# Exploring a minibinder's interface with FlgA

The binder covers a patch of β-strands and neighboring loops on FlgA, a flagellar basal body P-ring formation protein from Hyphomicrobiales. The surface is largely hydrophobic, with an acidic turn at one side and an exposed strand edge. No binding was measured, and every structure and outcome here is a computational prediction.

Target sequence: MTFRACFFAASAALCAITPAGAQETLPVARLTIYPGDVIAEAMLDERALGLAPGSEALYARTRDKLIGKVARRTLLPGQPIPAIAVDNPRIITIGAQIKMVFLEDGLQIVAYGVAQQAGGVGDLIRVRNQDSGLFVSGRVQSDGSVRVGEG

Starting minibinder, 63 residues: SRSDERIHDFLSLLLPRHRRYDRRVLRRLAGMPGARRRLARRLKRAFPRPFAEPGGIQIEVVA

Co-folded model of the target and the binder:
Amino acid sequence: MTFRACFFAASAALCAITPAGAQETLPVARLTIYPGDVIAEAMLDERALGLAPGSEALYARTRDKLIGKVARRTLLPGQPIPAIAVDNPRIITIGAQIKMVFLEDGLQIVAYGVAQQAGGVGDLIRVRNQDSGLFVSGRVQSDGSVRVGEG
Amino acid sequence: SRSDERIHDFLSLLLPRHRRYDRRVLRRLAGMPGARRRLARRLKRAFPRPFAEPGGIQIEVVA
């Protein structure tokens, strides 16, 4: 009786699993986005979708969580974008103009150069200074600058 | 000091090879104790193009 009543109670609770019209406006791909592509605002559209029960957290809910991310797999037009299908980008690419920051004993020196290596946050990369043409090594910062003077 | 040497070495990597100052002058300026603001002003005067251009060298004393 008791375990059968638990089955009936669980079955009766299933009537709550029919959420009426959980239609949400979500960012979707406007066109096919390939692995390695950086997601831009122009690549995104919004669409009112009825989500499968229990899947609401699996998808990116706002454009802000997608713009600037890198696709991990092919994203098809009109489909919502899974949160796990995007990654943080490499911040610096080879040939990018970047800001070098040197800070020592109350003196800050800022200069610009061209990255000789790609890198993400914490990577040590080589940069060619635009004024002298000489090479400087520094560590990539989260704001896209390169901290110089780290040996 | 070691800080002065690191500052001098970094500045030597930034400044144009055809500058009016040689390495001796730059080392002397970098070695002046308590004179970081004076160093910044003198460098801007000696190398106006690298410091004046958009996206050029910026040097400031910070707290």
């Amino acid at each position: 009786m008791t375990f059968r009543a638990c089955f009936f109670a669980a079955s009766a609770a299933l009537c709550a699993i029919t959420p009426a019209g959980a239609q949400e406006t979500l960012p979707v791909a406007r066109l096919t986005i390939y692995p390695g592509d950086v997601i831009a605002e122009a690549m995104l559209d919004e669409r009112a979708l009825g989500l499968a029960p229990g899947s609401e957290a699996l998808y990116a809910r706002t454009r802000d969580k997608l713009i600037g991310k890198v696709a991990r797999r092919t994203l098809l037009p009109g489909q919502p974008i899974p949160a796990i299908a995007v990654d943080n980008p490499r911040i610096i690419t080879i040939g990018a103009q970047i800001k070098m920051v040197f800070l020592e004993d109350g003196l800050q020196i800022v200069a610009y150069g061209v990255a000789q290596q790609a890198g993400g946050v914490g990577d040590l990369i080589r940069v060619r200074n635009q004024d002298s043409g000489l090479f400087v090594s520094g560590r990539v910062q989260s704001d896209g600058s390169v901290r110089v003077g780290e040996g | 000091s070691r800080s002065d040497e690191r500052i001098h070495d970094f500045l030597s990597l930034l400044l144009p090879r055809h500058r009016r100052y040689d390495r001796r002058v730059l080392r002397r300026l970098a070695g002046m104790p308590g004179a970081r603001r004076r160093l910044a002003r003198r460098l801007k005067r000696a190398f106006p193009r690298p410091f004046a251009e958009p996206g050029g060298i910026q040097i400031e004393v910070v707290a």

The binder's first helix lies across target F102, I109, A111, L134 and V136. Binder R6 and R36 form salt bridges with target E104 and D105, respectively, while binder Q58, E60 and V62 make backbone hydrogen bonds to target V110, Q108 and G106. All mutations are in the binder, and each variant is built from and compared with the best design so far.

## 1. S3K and G56W

What happens with S3K in the first helix and G56W in a loop?

Result: The pair is predicted to be strongly deleterious, and the binder has no reliable placement. S3 originally hydrogen-bonds to target E104, and G56 grazes target V110, A111 and Y112. Either larger side chain might crowd the interface.

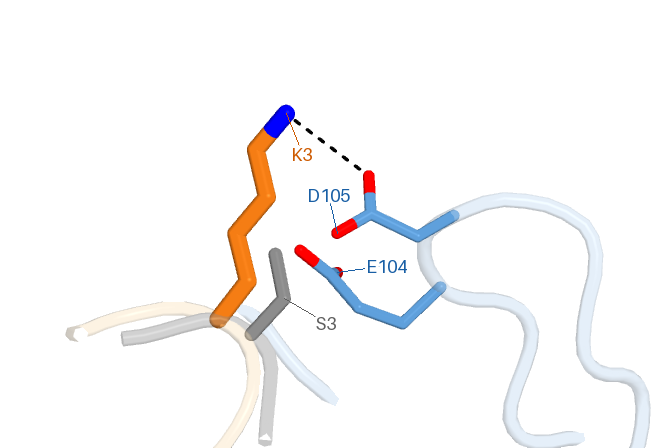
S3K beside target E104 and D105, with the old side chain gray, the new one orange and target residues blue. These views use one predicted model apiece and draw its polar contacts as dashes; the description keeps to bonds found in a majority of the models.

## 2. S3T and E53Q

Does the subtler S3T, joined by E53Q in a loop, fare differently?

Result: This variant is predicted to be harmful, and its docking is uncertain. Threonine keeps serine's hydroxyl but adds a branch, which may fit poorly against target E104 and D105. E53 has no stable target contact, though losing its charge could still matter.

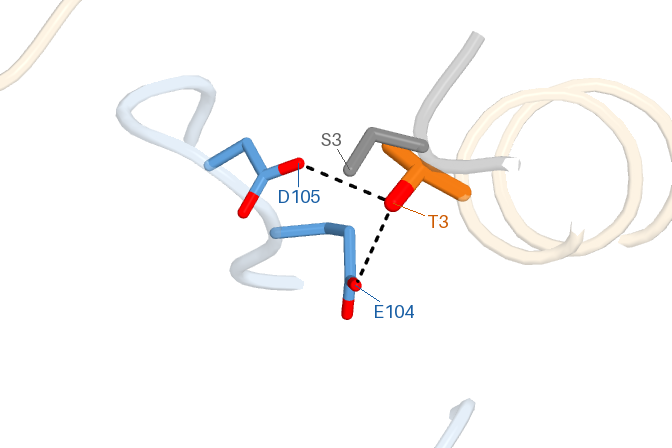
S3T with target E104 and D105.

## 3. F10L and V62N

How does the design respond to F10L in the first helix and V62N near the C-terminus?

Result: The predicted effect is severely deleterious, leaving no dependable complex. F10 rests on target F102, I109 and V148, a surface leucine may cover less fully. Asparagine also puts a polar group where V62 meets target G106 and Q108.

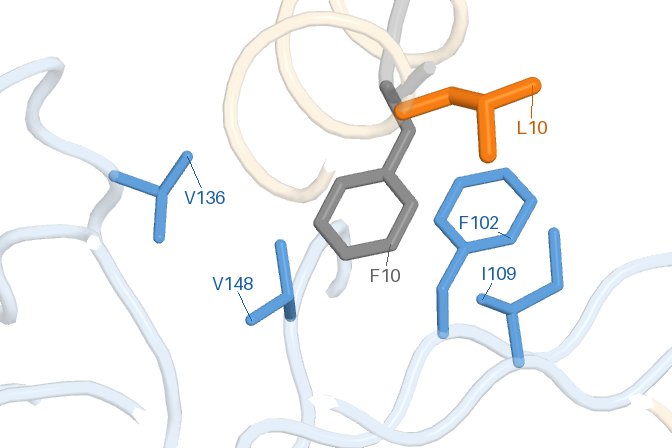
F10L among target F102, I109, V136 and V148.

## 4. I7K and Q58L

What about I7K in the first helix with Q58L in the strand?

Result: Together they are predicted to be harmful, with the binding mode unresolved. Lysine brings a charge to where I7 touches target F102, E104 and L107, plausibly disturbing the hydrophobic packing. Q58 bonds to target V110 through its backbone, which leucine could also do.

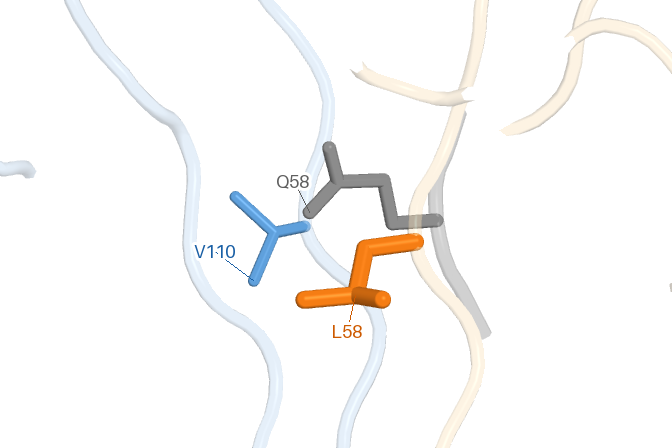
Q58L next to target V110.

## 5. P50G and I57L

How do P50G in the fourth helix and I57L just before the strand fare?

Result: A deleterious effect is predicted, and no convincing arrangement emerges. P50 has no persistent target contact, and I57 only brushes target I109, V110 and A111. These contacts explain little, although glycine may loosen the binder's fold.

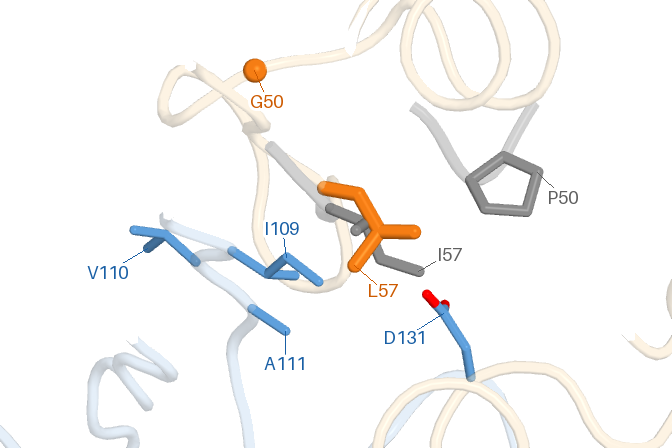
I57L and P50G, shown with target I109, V110, A111 and D131.

## 6. F10L and L15I

What if F10L is paired with L15I, just past the first helix?

Result: The combination is predicted to be very harmful, and the binder's position is again unclear. L15 makes no lasting contact with FlgA, so suspicion falls on removing the F10 ring from target F102, I109 and V148.

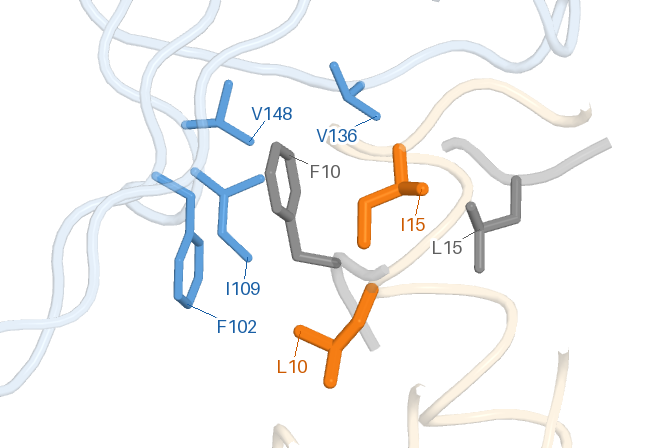
F10L and L15I, with target F102, I109, V136 and V148.

## 7. F10I and G56D

Does another hydrophobic residue, F10I, work alongside G56D?

Result: This variant is predicted to be strongly deleterious and yields no trustworthy complex. Isoleucine lacks the broad, flat face that F10 offers target F102. Aspartate also adds charge and restricts the backbone near target V110, so either mutation could contribute.

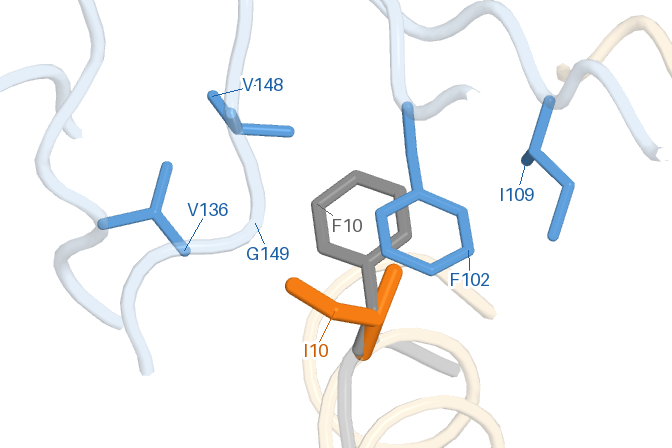
F10I facing target F102, I109, V136 and V148.

## 8. L13F and P50A

What follows from L13F at the end of the first helix, together with P50A?

Result: The pair is predicted to be highly beneficial and becomes the best design so far. F13 keeps leucine's packing against target L134 and V136 and its backbone hydrogen bond to S132, while also reaching M100, N129 and F135. The backbones of binder F13 and L14 gain hydrogen bonds to target N129.

Position 50 still has no steady contact. The ring probably helps by filling more of a hydrophobic hollow, although neither mutation is tested alone.

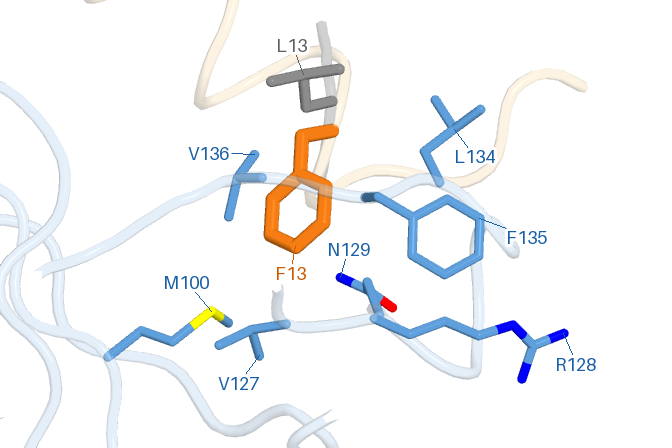
L13F among target M100, V127, N129, L134, F135 and V136.

## 9. S3A and M32R

With L13F and P50A in place, what do S3A and the loop mutation M32R do?

Result: They are predicted to be helpful, and both join the best design so far. A3 gives up serine's hydrogen bond to target E104 but still nestles against E104 and D105. Binder P16 gains contact with target S132, while the backbone bonds to N129 disappear.

Alanine is small and favors helices, which may suit a site where lysine and threonine variants fare poorly. Neither methionine nor arginine at 32 steadily touches FlgA, so the contacts leave the credit unsettled.

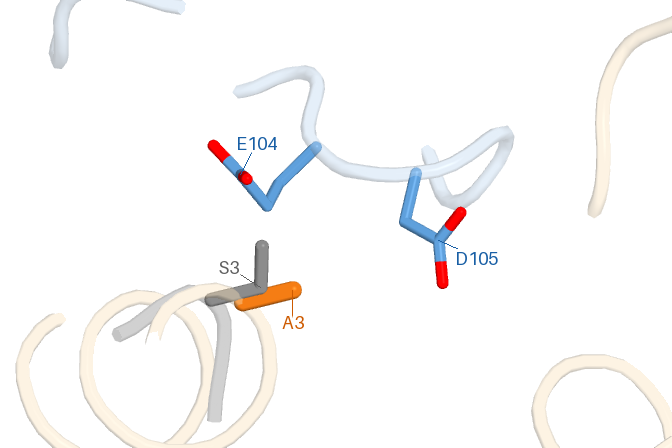
S3A beside target E104 and D105.

## 10. L14S and Q58L

How does this updated design take L14S in the first helix with Q58L?

Result: The prediction is strongly deleterious, without a credible docked structure. Small, polar serine probably cannot replace the packing of L14 on target A111. Q58L also appears in variant 4, so it may share responsibility.

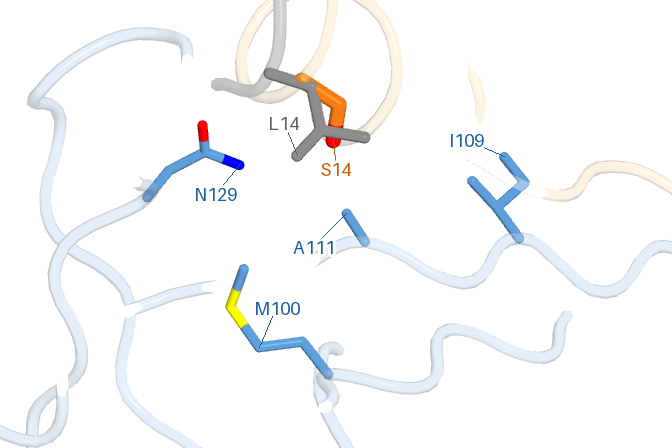
L14S near target M100, I109, A111 and N129.

## 11. F10L and G55L

Now that F13 is present, what happens with F10L and the loop mutation G55L?

Result: Considerable harm is predicted, and the placement becomes unreliable. G55 only skims target Y112. F10L has now fared badly with three different partners, suggesting that the surface at target F102, I109 and V148 prefers the larger ring.

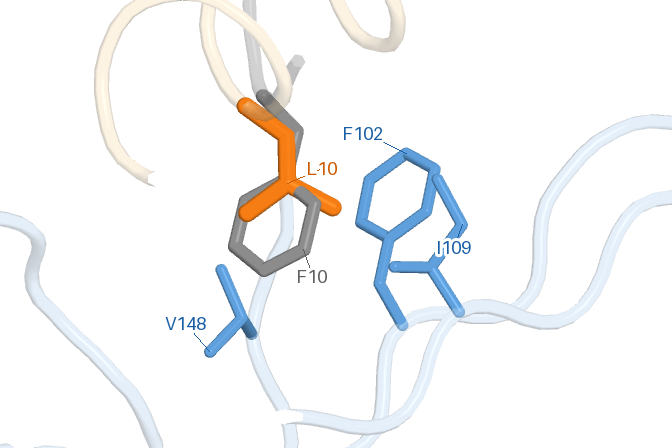
F10L against target F102, I109 and V148.

## 12. R6G and L39F

What is the effect of R6G in the first helix and L39F in the third?

Result: These mutations are predicted to be very harmful. G6 loses the salt bridge to target E104 and merely grazes F102, and glycine may also weaken the helix. F39 loses leucine's slight touch on target L107, and binder R36 stops packing there. Binder F13 regains its backbone bond to target N129, evidently without compensating.

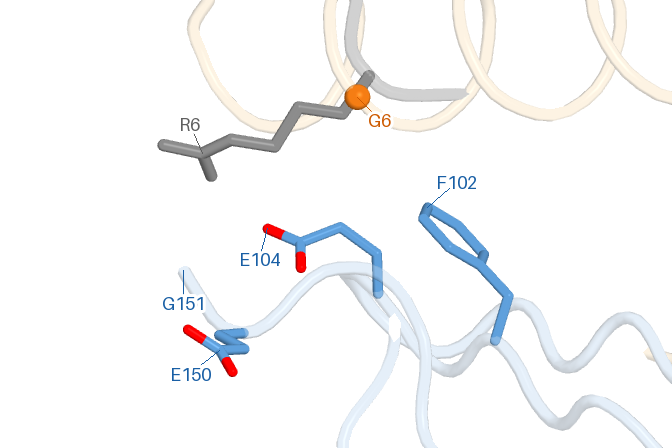
R6G with target F102, E104, E150 and G151.

## 13. S12Q and R36V

How do S12Q in the first helix and R36V in the third compare?

Result: The variant is predicted to be deleterious. V36 still touches target L107 but cannot form arginine's salt bridge with D105, a likely cost. Binder A30 gains contact with that aspartate, while A3, R6 and I59 lose some packing. Q12 loses serine's marginal contact with target L134.

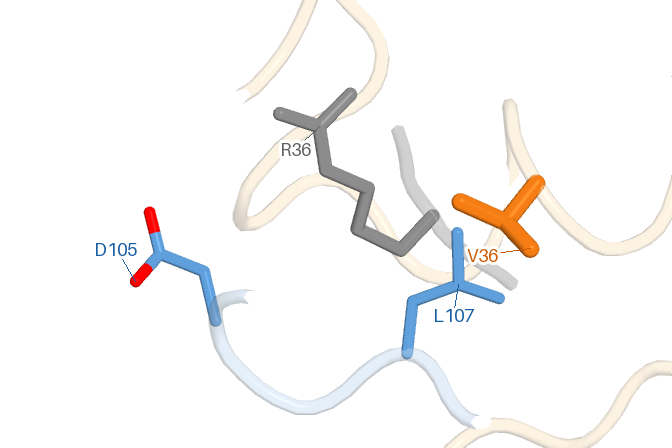
R36V beside target D105 and L107.

## 14. R6E and V61I

What does reversing a charge with R6E do, alongside V61I in the strand?

Result: A strongly harmful effect is predicted. E6 packs against target F102 but places a negative charge near E104, probably turning attraction into repulsion. Valine and isoleucine at 61 both make only glancing contact with target G106 and L107.

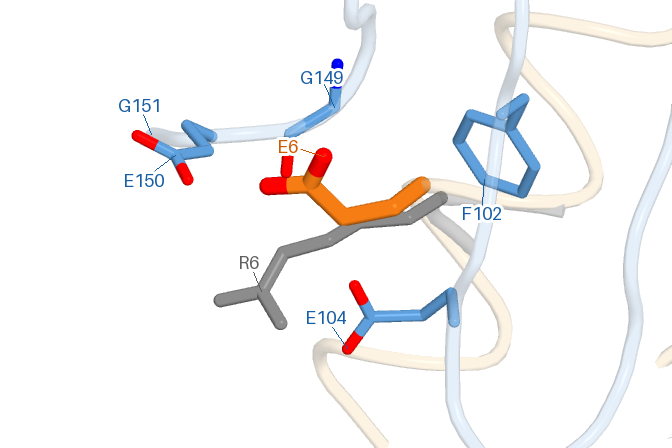
R6E near target F102, E104 and E150.

## 15. I7L and L11M

What comes of two hydrophobic swaps in the first helix, I7L and L11M?

Result: They are predicted to be severely deleterious. L7 retains target F102 and L107 but loses E104, while M11 keeps leucine's contact with I109. Binder A3 and R6 lose some packing at the acidic turn, and new contacts elsewhere do not make up the difference. Side-chain shape may therefore matter as well as hydrophobicity.

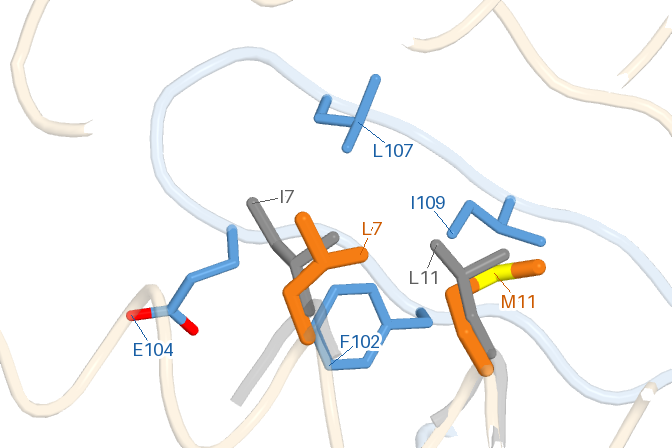
I7L and L11M over target F102, E104, L107 and I109.

## 16. R6K and F10Y

What if R6K keeps the positive charge and F10Y keeps the aromatic ring?

Result: This pair is predicted to be very harmful. K6 preserves the salt bridge to target E104, and Y10 still meets F102, I109 and V148. Only binder R36's packing on target L107 is lost, so the contacts hardly explain the drop. Burying tyrosine's hydroxyl may be costly.

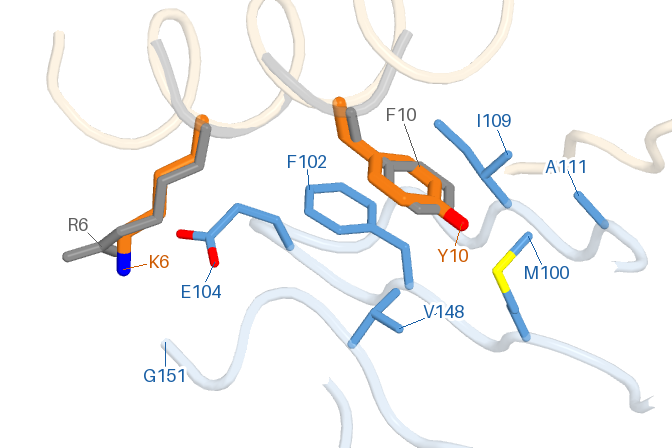
F10Y and R6K with target F102, E104, I109 and V148.

## 17. I7R and V62Y

How does the binder respond to I7R with V62Y?

Result: The predicted outcome is strongly deleterious, and no well-defined complex appears. Like lysine, arginine brings charge to the site where I7 meets target F102 and L107. Tyrosine may also be too bulky where V62 lies against target G106 and Q108.

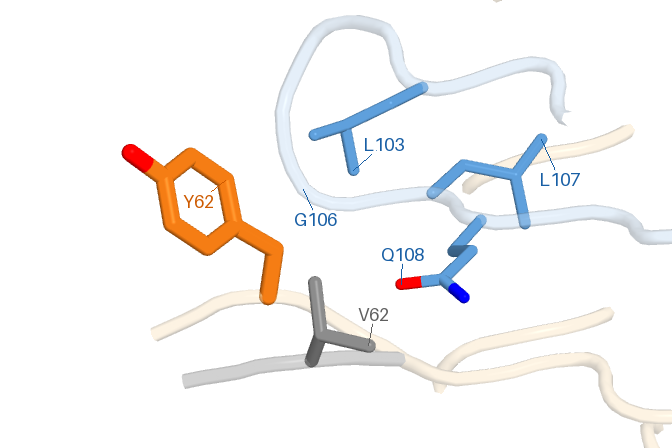
V62Y with target L103, G106, L107 and Q108.

## What the predictions favor against FlgA

The best design overall is variant 9, carrying S3A, L13F, M32R and P50A. It is predicted to be far better than the start, and its interface is modelled with confidence.

Final sequence: SRADERIHDFLSFLLPRHRRYDRRVLRRLAGRPGARRRLARRLKRAFPRAFAEPGGIQIEVVA

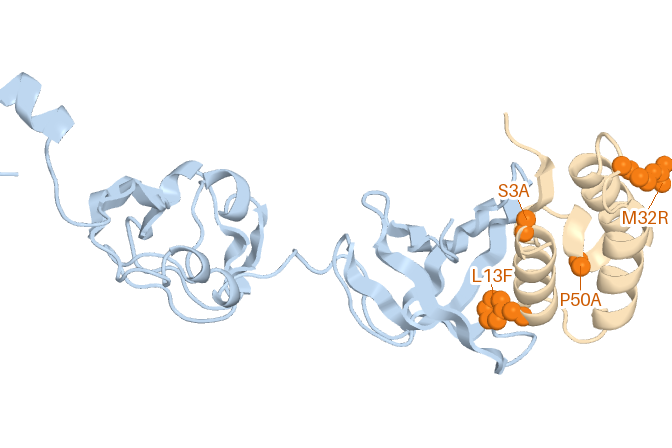
The final complex, with FlgA pale blue, the binder pale orange and side chains that differ from the start as orange spheres.

Because mutations come in pairs, preferences at single positions are inferences. The predictions favor a helix with a closely fitted hydrophobic face: binder F10 on target F102, I109 and V148, and binder F13 against target M100, L134 and V136. Binder I7, L11 and L14 complete that face.

At the acidic turn, they favor arginines at binder positions 6 and 36, paired with target E104 and D105, and a small residue at position 3. Binder Q58, E60 and V62 keep their backbone pairing with the target's strand edge throughout the improved designs.

The predictions argue against charge at binder position 7, a smaller or hydroxyl-bearing side chain at 10, serine at 14, bulk at 3, and removing or reversing the positive charges that face the acidic turn.